Editing a minibinder against an ASCH domain protein

The target was an ASCH domain-containing protein from Rhodobacterales, possibly one domain of a longer chain. Its site consisted largely of loops, offering exposed backbone groups, several acidic side chains and a few aromatic ones.

Target sequence: MNDHTENLNDTYPGAGTYCFGESKADSEAQLTLVRAGTKRLDCAALAEFGGDKDALPKVGRCDIATEWNGAPALVTKTTKVEQHRFCDVTWELAMDEGMGNSLADWKAYRSAYFGRNGGFDPEMMLVFERFDVVEDLAGRGITPTKD

Starting binder, 71 residues: GESEEEKEAMIRAIRKILEDAGFRIKNLYRYLNKLSREELQEVYDAIEEIIKRNPTDHPQIFQAILERFLR

A model of the two together, with the target as the first chain:
Amino acid sequence: MNDHTENLNDTYPGAGTYCFGESKADSEAQLTLVRAGTKRLDCAALAEFGGDKDALPKVGRCDIATEWNGAPALVTKTTKVEQHRFCDVTWELAMDEGMGNSLADWKAYRSAYFGRNGGFDPEMMLVFERFDVVEDLAGRGITPTKD
Amino acid sequence: GESEEEKEAMIRAIRKILEDAGFRIKNLYRYLNKLSREELQEVYDAIEEIIKRNPTDHPQIFQAILERFLR
């Protein structure tokens, strides 16, 4: 283990960890899109947060996106948080999630996603989080966990 | 219902004990909303045990524990 990985909280105090996607393949695909610059937006159902306002994304916060196995992959910084109903989402907004090449593609992906995760309603309120990549942690020499 | 409120309270408690120990898992509700009340109790107990043994654990250790219960 390299001491460089143990200092992430010194560099990014208060950072939380998270993983994109619902499967290894989905997570890898989304990380690839973030690294390519194609993905700079993520969304969740407002209801997902159970009324816990302290769990909502917050502008200015740095967080650590991980590989599927938990290894640190990227540091992100939240730059904007917006709420929109699903039915009001435009392609100009949704395109930055990287979920396909059209609004219809995005709606197909996210309606199926929400249907699997708490139920889908076209009028459901979504929380959109826009972010920048502050650091790609591959440059720190972090080795993947194997064994 | 009351069962739903109990689960939400348990998830909030899990977030709080992690944060009090200096650890934060972004999107914690995304991982825990799928669990039963009994599974949430198992997660809470596991986290509490680790905090007692390793108060300076790397944040990724808690996420790896959640992955064991969720994946």
């Amino acid at each position: 283990m390299n001491d460089h990985t143990e200092n992430l909280n010194d560099t990014y105090p208060g950072a939380g960890t998270y993983c994109f996607g619902e499967s290894k393949a989905d997570s890898e695909a989304q990380l690839t899109l973030v690294r390519a610059g194609t993905k700079r937006l993520d969304c969740a159902a407002l209801a997902e947060f159970g009324g816990d306002k302290d769990a909502l994304p917050k502008v200015g916060r740095c967080d650590i996106a991980t590989e599927w196995n938990g290894a640190p992959a990227l540091v992100t910084k939240t730059t904007k948080v917006e709420q929109h109903r699903f039915c009001d989402v435009t392609w100009e907004l949704a395109m930055d999630e990287g979920m396909g090449n059209s609004l219809a593609d995005w709606k197909a992906y996210r309606s199926a996603y929400f249907g699997r995760n708490g139920g889908f309603d076209p009028e459901m309120m979504l929380v959109f989080e826009r972010f920048d990549v502050v650091e790609d942690l591959a440059g720190r020499g972090i080795t993947p966990t194997k064994d | 219902g009351e069962s739903e409120e109990e689960k939400e309270a348990m998830i909030r408690a899990i977030r709080k004990i992690l944060e009090d120990a200096g650890f934060r898992i972004k999107n914690l509700y995304r991982y825990l909303n799928k669990l039963s009340r009994e599974e949430l109790q198992e997660v809470y107990d596991a986290i509490e045990e680790i905090i007692k043994r390793n108060p300076t654990d790397h944040p990724q250790i808690f996420q790896a524990i959640l992955e064991r219960f969720l994946r």

At the start, a binder loop carrying Arg24 and Lys26 made backbone hydrogen bonds with target Thr17. The binder's first two helices met the target around Glu48, Phe49 and Asp52, and its last residue lay against target Trp68.

A script chose each round's edits and applied them to the best design so far, called the parent. Every gain, loss and unchanged result below was a computational estimate, and the structures were likewise computed rather than measured.

Round 1. Lys26Leu + Lys34Arg + Glu67Leu. Lys26 had formed salt bridges with target Asp63 and Glu129, and Lys34 with target Glu22, while Glu67 grazed target Asn69 and Gly70. The variant scored below the parent. In a shifted pose, Arg34 hydrogen-bonded to the backbone of target Arg116, and Leu67 rested on target Trp68. Leu26 kept the backbone pairing but had no charge to offer the two acids, a plausible cost.

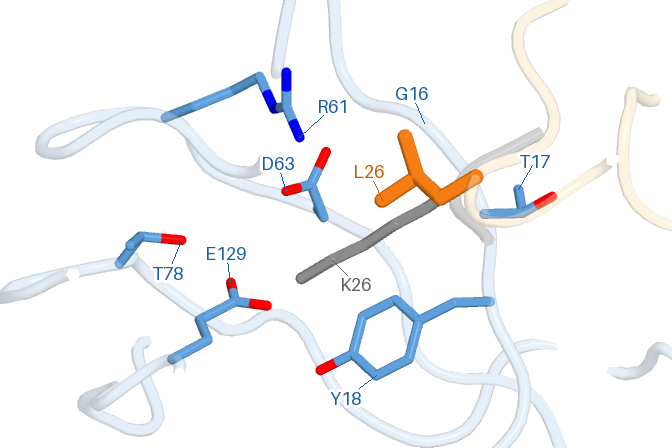
Lys26Leu near target Thr17, Asp63 and Glu129, with the old side chain gray, the new one orange and target residues blue. Each close-up shows one of several predicted models, with close polar atoms joined by dashes; some don't hold up in repeat predictions, and the text doesn't count them.

Round 2. Pro59Arg + Arg71Ala. Pro59, in the binder's fourth helix, had brushed target Asn9, and Arg71 had leaned on target Trp68. The design scored about level with the parent, which was kept. Arg59 reached target Pro72 and binder Phe62 settled against target Thr17 and Tyr18, while Ala71 held no contact. Gains and losses may have cancelled.

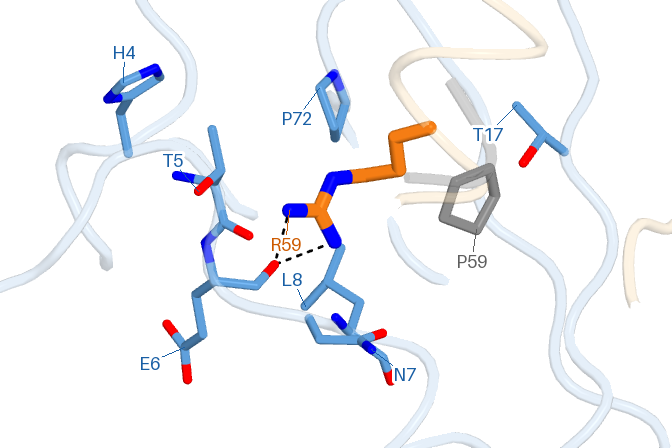
Pro59Arg with target Leu8, Thr17 and Pro72.

Round 3. Arg24Lys + Lys26Ala + Arg71Tyr. Arg24 had lain against target Gly16 and Arg61 and, like Lys26, paired with target Thr17 and Asp63. Arg71 had touched target Trp68. This combination scored far below the parent. It could not be placed reliably on the target, so new contacts were unknown, though alanine could not have kept the salt bridges of Lys26.

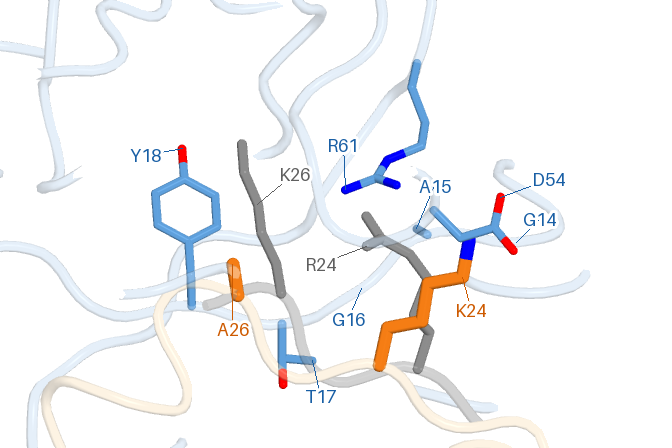
Arg24Lys + Lys26Ala beside target Gly16, Thr17, Tyr18 and Arg61.

Round 4. Asn54Gly + Glu67Met. Asn54, in a loop, had no lasting target contact, and Glu67, in the fourth helix, had only skimmed target Asn69 and Gly70. The variant scored above the parent and replaced it. Met67 nestled against target Cys19 and Trp68, and binder Gln63 against target Tyr18 and Thr66. A nonpolar side chain probably suited this patch better than an acid, a benefit that other edits could have masked for Leu67 in round 1. Gly54 made no contact but may have eased the loop's turn.

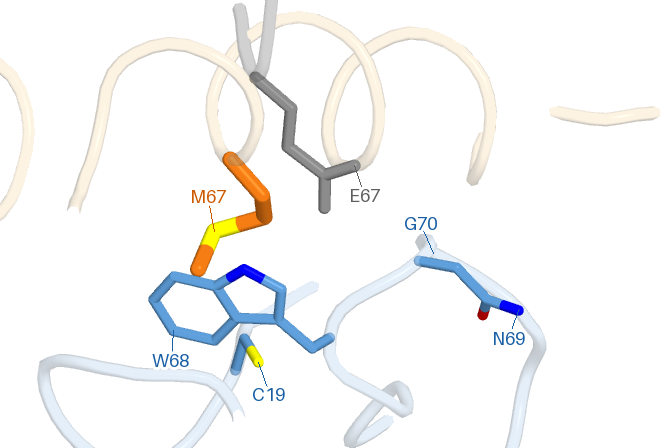
Glu67Met with target Cys19, Trp68, Asn69 and Gly70.

Round 5. Arg24Glu + Lys26Pro + Gln60Arg. Arg24 and Lys26 had both engaged target Thr17 and Asp63, and Gln60 had rested on target Pro72. The result was far below the parent, with no dependable pose. Proline lacks a backbone amide hydrogen and glutamate would tend to repel target Asp63, so either might have unseated the loop.

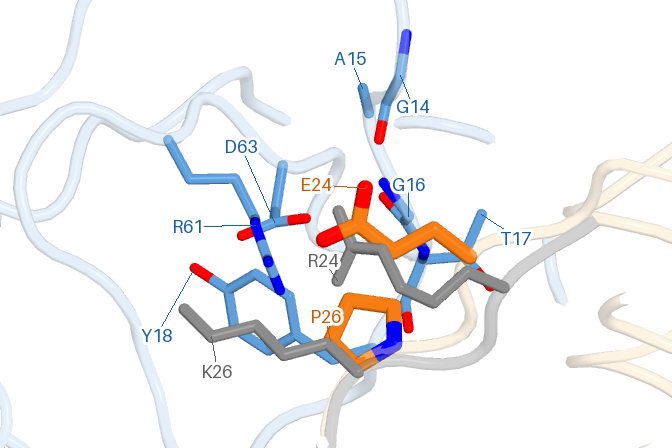
Arg24Glu + Lys26Pro laid onto the parent's pose, near target Thr17, Arg61 and Asp63.

Round 6. Arg15Ser + Lys26Asp + Gln63Arg. Arg15, in the first helix, had formed a salt bridge with target Asp52, and Lys26 with target Asp63 and Glu129. Binder Gln63 had touched target Thr17, Tyr18 and Thr66. The design scored far below the parent, and its placement was uncertain. Removing two positive partners of target acids, and making one negative, was a likely cause.

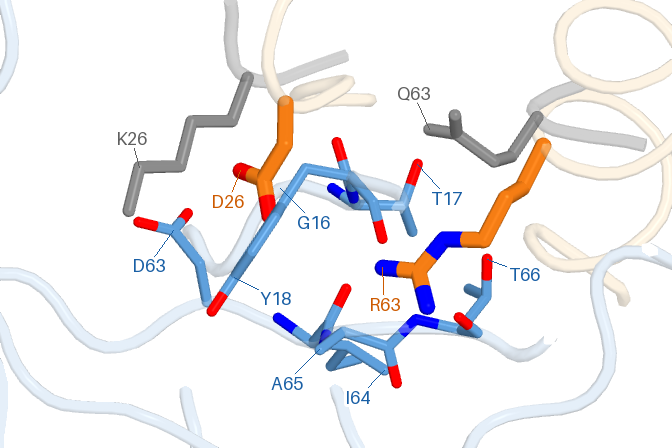
Lys26Asp + Gln63Arg laid onto the parent's pose, near target Tyr18, Asp63 and Thr66.

Round 7. Arg15Leu + Leu70Arg. Arg15 had paired with target Asp52, while Leu70, in the binder's tail, had grazed target Trp68. This pair scored far below the parent. Neither new side chain held a contact, the pose moved, and binder Arg24 lost its salt bridge to target Asp63. The lost charge pairs may have mattered, but the two edits were not tested apart.

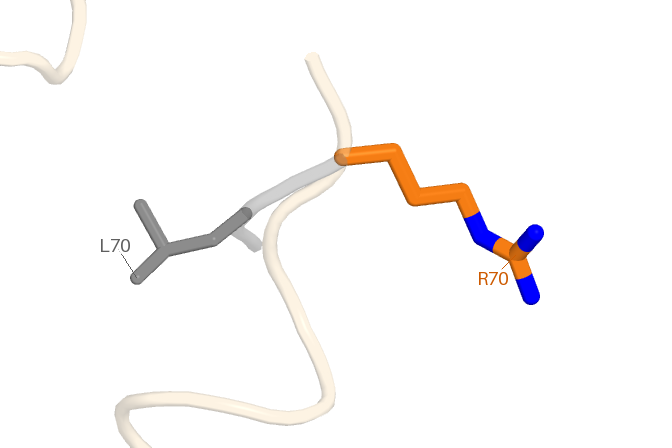
Leu70Arg, with the parent laid onto the new pose and no target residue near enough to draw.

Round 8. Arg24Leu + Lys26Asn + Tyr29Asn. Both loop residues had formed salt bridges with target Asp63. Tyr29, in the second helix, had covered target Glu48, Phe49 and Ala55 and hydrogen-bonded to target Asp52. The variant came in below the parent. Backbone pairing with target Thr17 survived, and Asn26 hydrogen-bonded to target Arg61 and Asp63, but Asn29 scarcely reached target Glu48. Neutral hydrogen bonds apparently did not make up for the lost charges and ring.

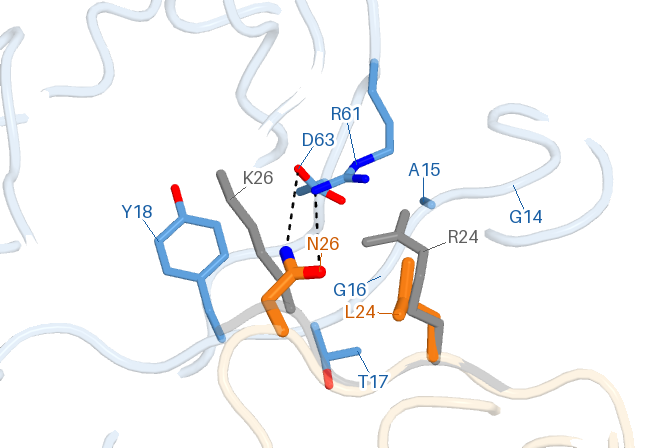
Arg24Leu + Lys26Asn with target Gly16, Thr17, Arg61 and Asp63.

Round 9. Pro59Gln + Ile61Leu + Ala64Leu. In the fourth helix, Pro59 had brushed target Asn9 and Ala64 target Asn69 and Gly70, while Ile61 had no regular contact. Scoring above the parent, this design became the new one. Gln59 met target Pro72, and neither leucine held a contact. The pose shifted, bringing binder Glu8 and Arg12 against target Gly50. Glutamine and leucine generally favor helices more than proline and isoleucine do, so the gain may have arisen within the binder.

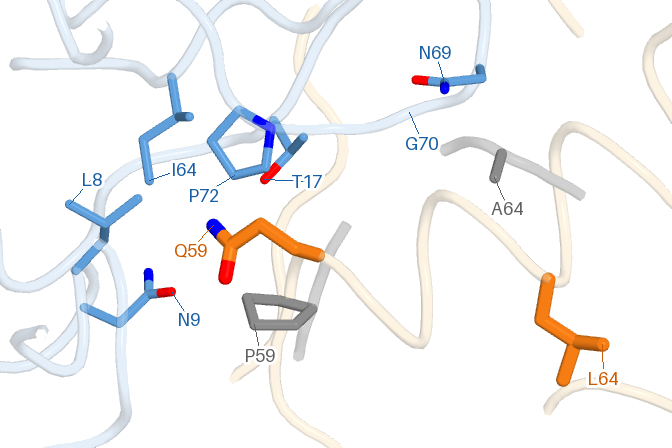
Pro59Gln + Ala64Leu near target Asn9, Asn69, Gly70 and Pro72.

Round 10. Tyr29Trp + Tyr31Val + Asn33Phe. Tyr29 had lain on target Phe49 and its neighbors and hydrogen-bonded to target Asp52. Tyr31 and Asn33 had bonded to the target backbone at Cys19 and Glu48, respectively. The variant fell far below the parent. Trp29 bonded to the backbone of target Phe49, Phe33 touched target Gly50, and Val31 found no partner. The original hydrogen bonds were gone, suggesting that nonpolar bulk was a poor substitute.

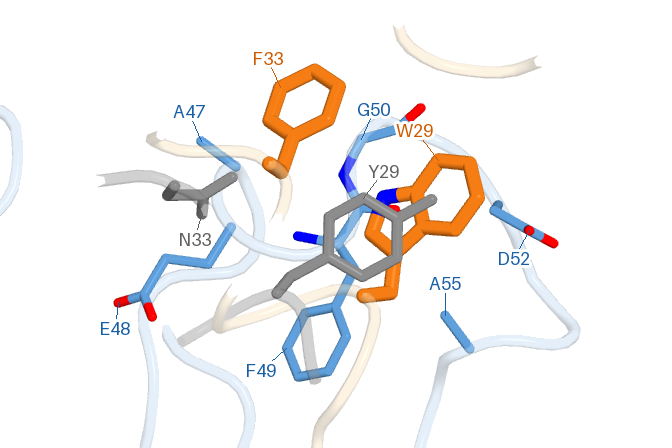
Tyr29Trp + Asn33Phe beside target Glu48, Phe49, Gly50 and Asp52.

Round 11. Arg15Lys + Arg24Tyr. Arg15 had paired with target Asp52 and Asp54 and touched target Ala55. Arg24 had run along target Gly14 to Thr17, close to the like charge of target Arg61. The design scored below the parent. Lys15 kept both salt bridges but left target Ala55, and Tyr24 kept only the backbone bond to target Thr17. Both positions gave up packing, and this round could not show which edit mattered.

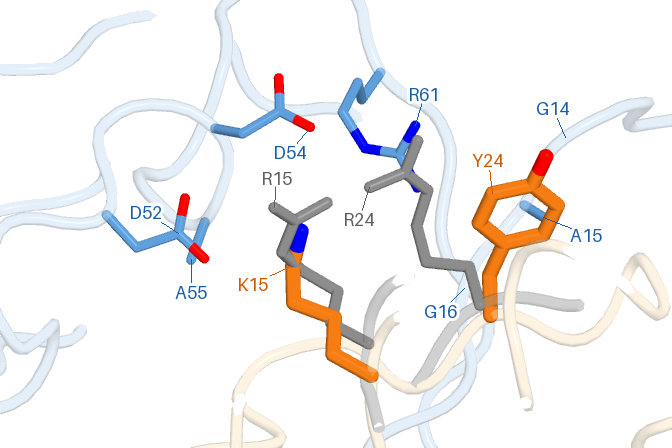
Arg15Lys + Arg24Tyr with target Gly16, Asp52, Asp54 and Arg61.

Round 12. Arg24Tyr + Ile25Val + Arg30Lys. Arg24 had the contacts just described, Ile25 had grazed target Thr17, and Arg30 had formed salt bridges with target Asp42 and Glu48. This variant scored above the parent and took its place. Tyr24 again made only its backbone bond, while Lys30 hydrogen-bonded to the backbone of target Cys19 and Gly21. In the shifted pose, binder Phe23 met target Thr17, and binder Asn27 engaged target Glu48 and Phe49. Since round 11 shared Tyr24, the difference presumably lay in Val25, Lys30 or keeping Arg15.

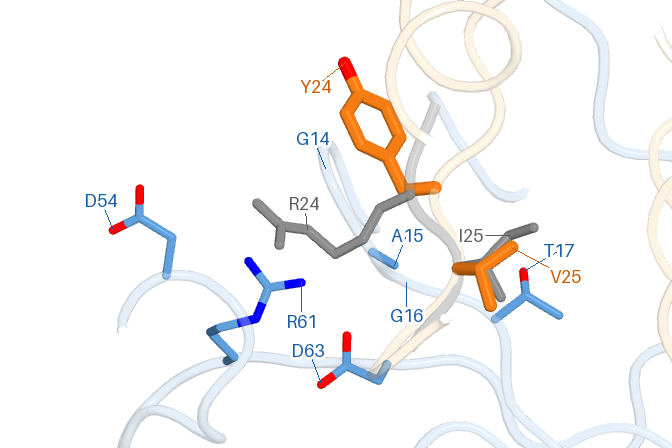
Arg24Tyr + Ile25Val near target Gly16, Thr17, Arg61 and Asp63.

Round 13. Phe23Gln + Lys34Thr. Phe23 had rested on target Thr17, and Lys34 had hydrogen-bonded to target Asn117 and the backbone of target Arg116. Together the edits scored far below the parent. Neither new residue kept a contact. Glutamine probably lacked the ring's packing surface and threonine the lysine's reach, and either loss could have contributed.

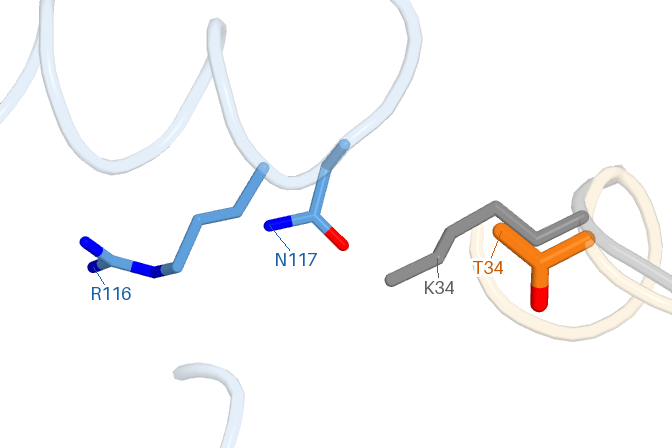
Lys34Thr with target Arg116 and Asn117.

Round 14. Glu5Met + Gln60Ile + Arg71Gln. Glu5 and Gln60 had no consistent target contact, and Arg71 had only brushed target Glu22. The design landed far below the parent. None of the new residues engaged the target, and binder Arg12 lost a salt bridge with target Asp52. The contacts did little to explain so large a drop.

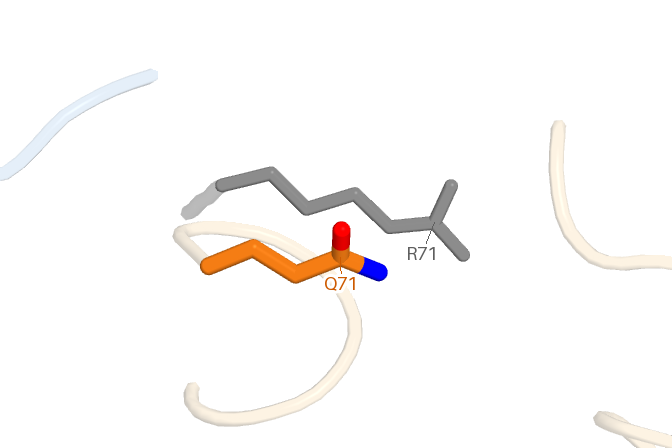
Arg71Gln, with no target residue close enough to show.

Round 15. Arg15Lys + Ala21Ser + Phe23Tyr. Arg15 had paired with target Asp52, Phe23 had touched target Thr17, and Ala21 had no target partner. The variant scored far below the parent. Lys15 kept its salt bridge, but Ser21 and Tyr23 held no contact, and binder Arg12 lost its pairing with target Asp52. As in round 13, a more polar residue at position 23 may have packed poorly, though neither round isolated it.

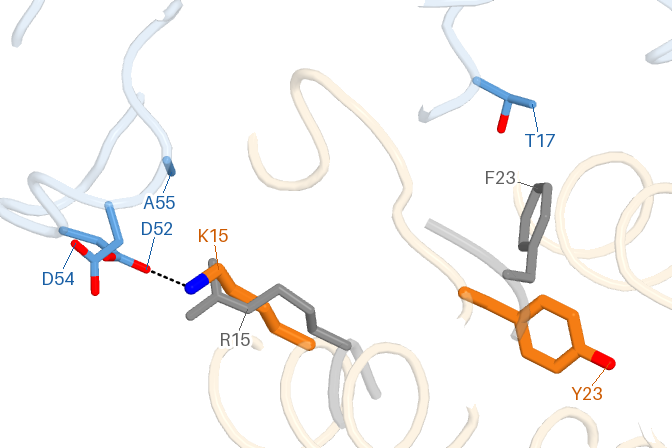
Arg15Lys + Phe23Tyr with target Thr17, Asp52, Asp54 and Ala55.

Round 16. Gln63Leu + Arg71Gln. Binder Gln63 had lain against target Asn69, and Arg71 had skimmed target Glu22. The result was far below the parent. Leu63 only grazed target Asn69 and Gly70, and Gln71 held no contact. Binder Phe23 left target Thr17, and binder Asn27 lost its bond to target Glu48. Arg71Gln, shared with round 14, was a suspect, although alanine there had been tolerated in round 2 on an earlier parent.

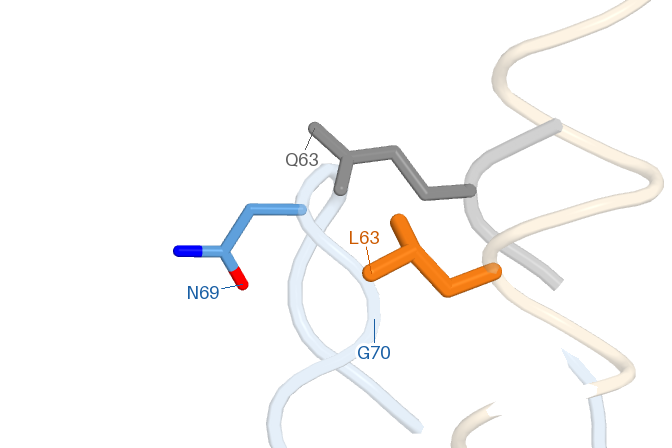
Gln63Leu beside target Asn69 and Gly70.

The best design came from round 12 and scored far above the start, with a confidently predicted interface. It carried Arg24Tyr + Ile25Val + Arg30Lys + Asn54Gly + Pro59Gln + Ile61Leu + Ala64Leu + Glu67Met.

Final sequence: GESEEEKEAMIRAIRKILEDAGFYVKNLYKYLNKLSREELQEVYDAIEEIIKRGPTDHQQLFQLILMRFLR

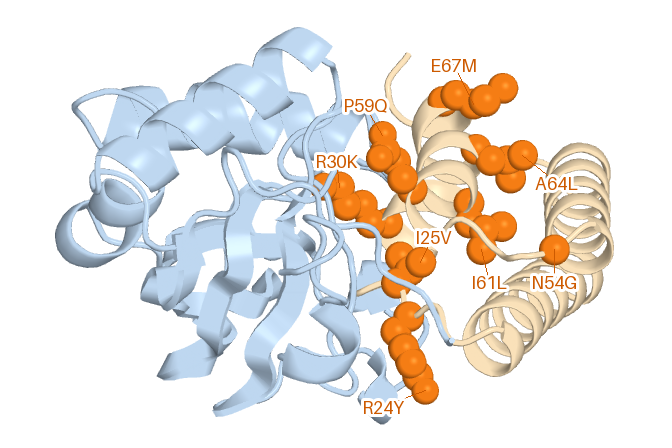
The whole final complex, with the target pale blue, the binder pale orange and side chains that differ from the start as orange spheres.

The predictions favored a binder loop whose backbone paired with target Thr17 at positions 24 and 26, with Phe23 packed alongside and a positive Lys26 facing target Asp63 and Glu129. They also favored arginines at binder positions 12 and 15, opposite target Asp52. Hydrogen-bonding side chains carried the middle of the interface: binder Asn27 and Asn33 to target Glu48, Tyr29 to target Asp52, Lys30 and Tyr31 to the target backbone at Cys19, and Lys34 to target Arg116 and Asn117. Nonpolar binder residues Phe62, Leu66 and Leu70 covered the target around Tyr18, Cys19 and Trp68, where binder Met67 no longer made a steady contact.

The predictions disfavored designs that replaced binder Lys26 or Arg15, made position 23 more polar, traded the hydrogen bonds around Tyr29 for nonpolar bulk, or put glutamine at position 71. Because every round combined edits, each of these preferences remained an inference.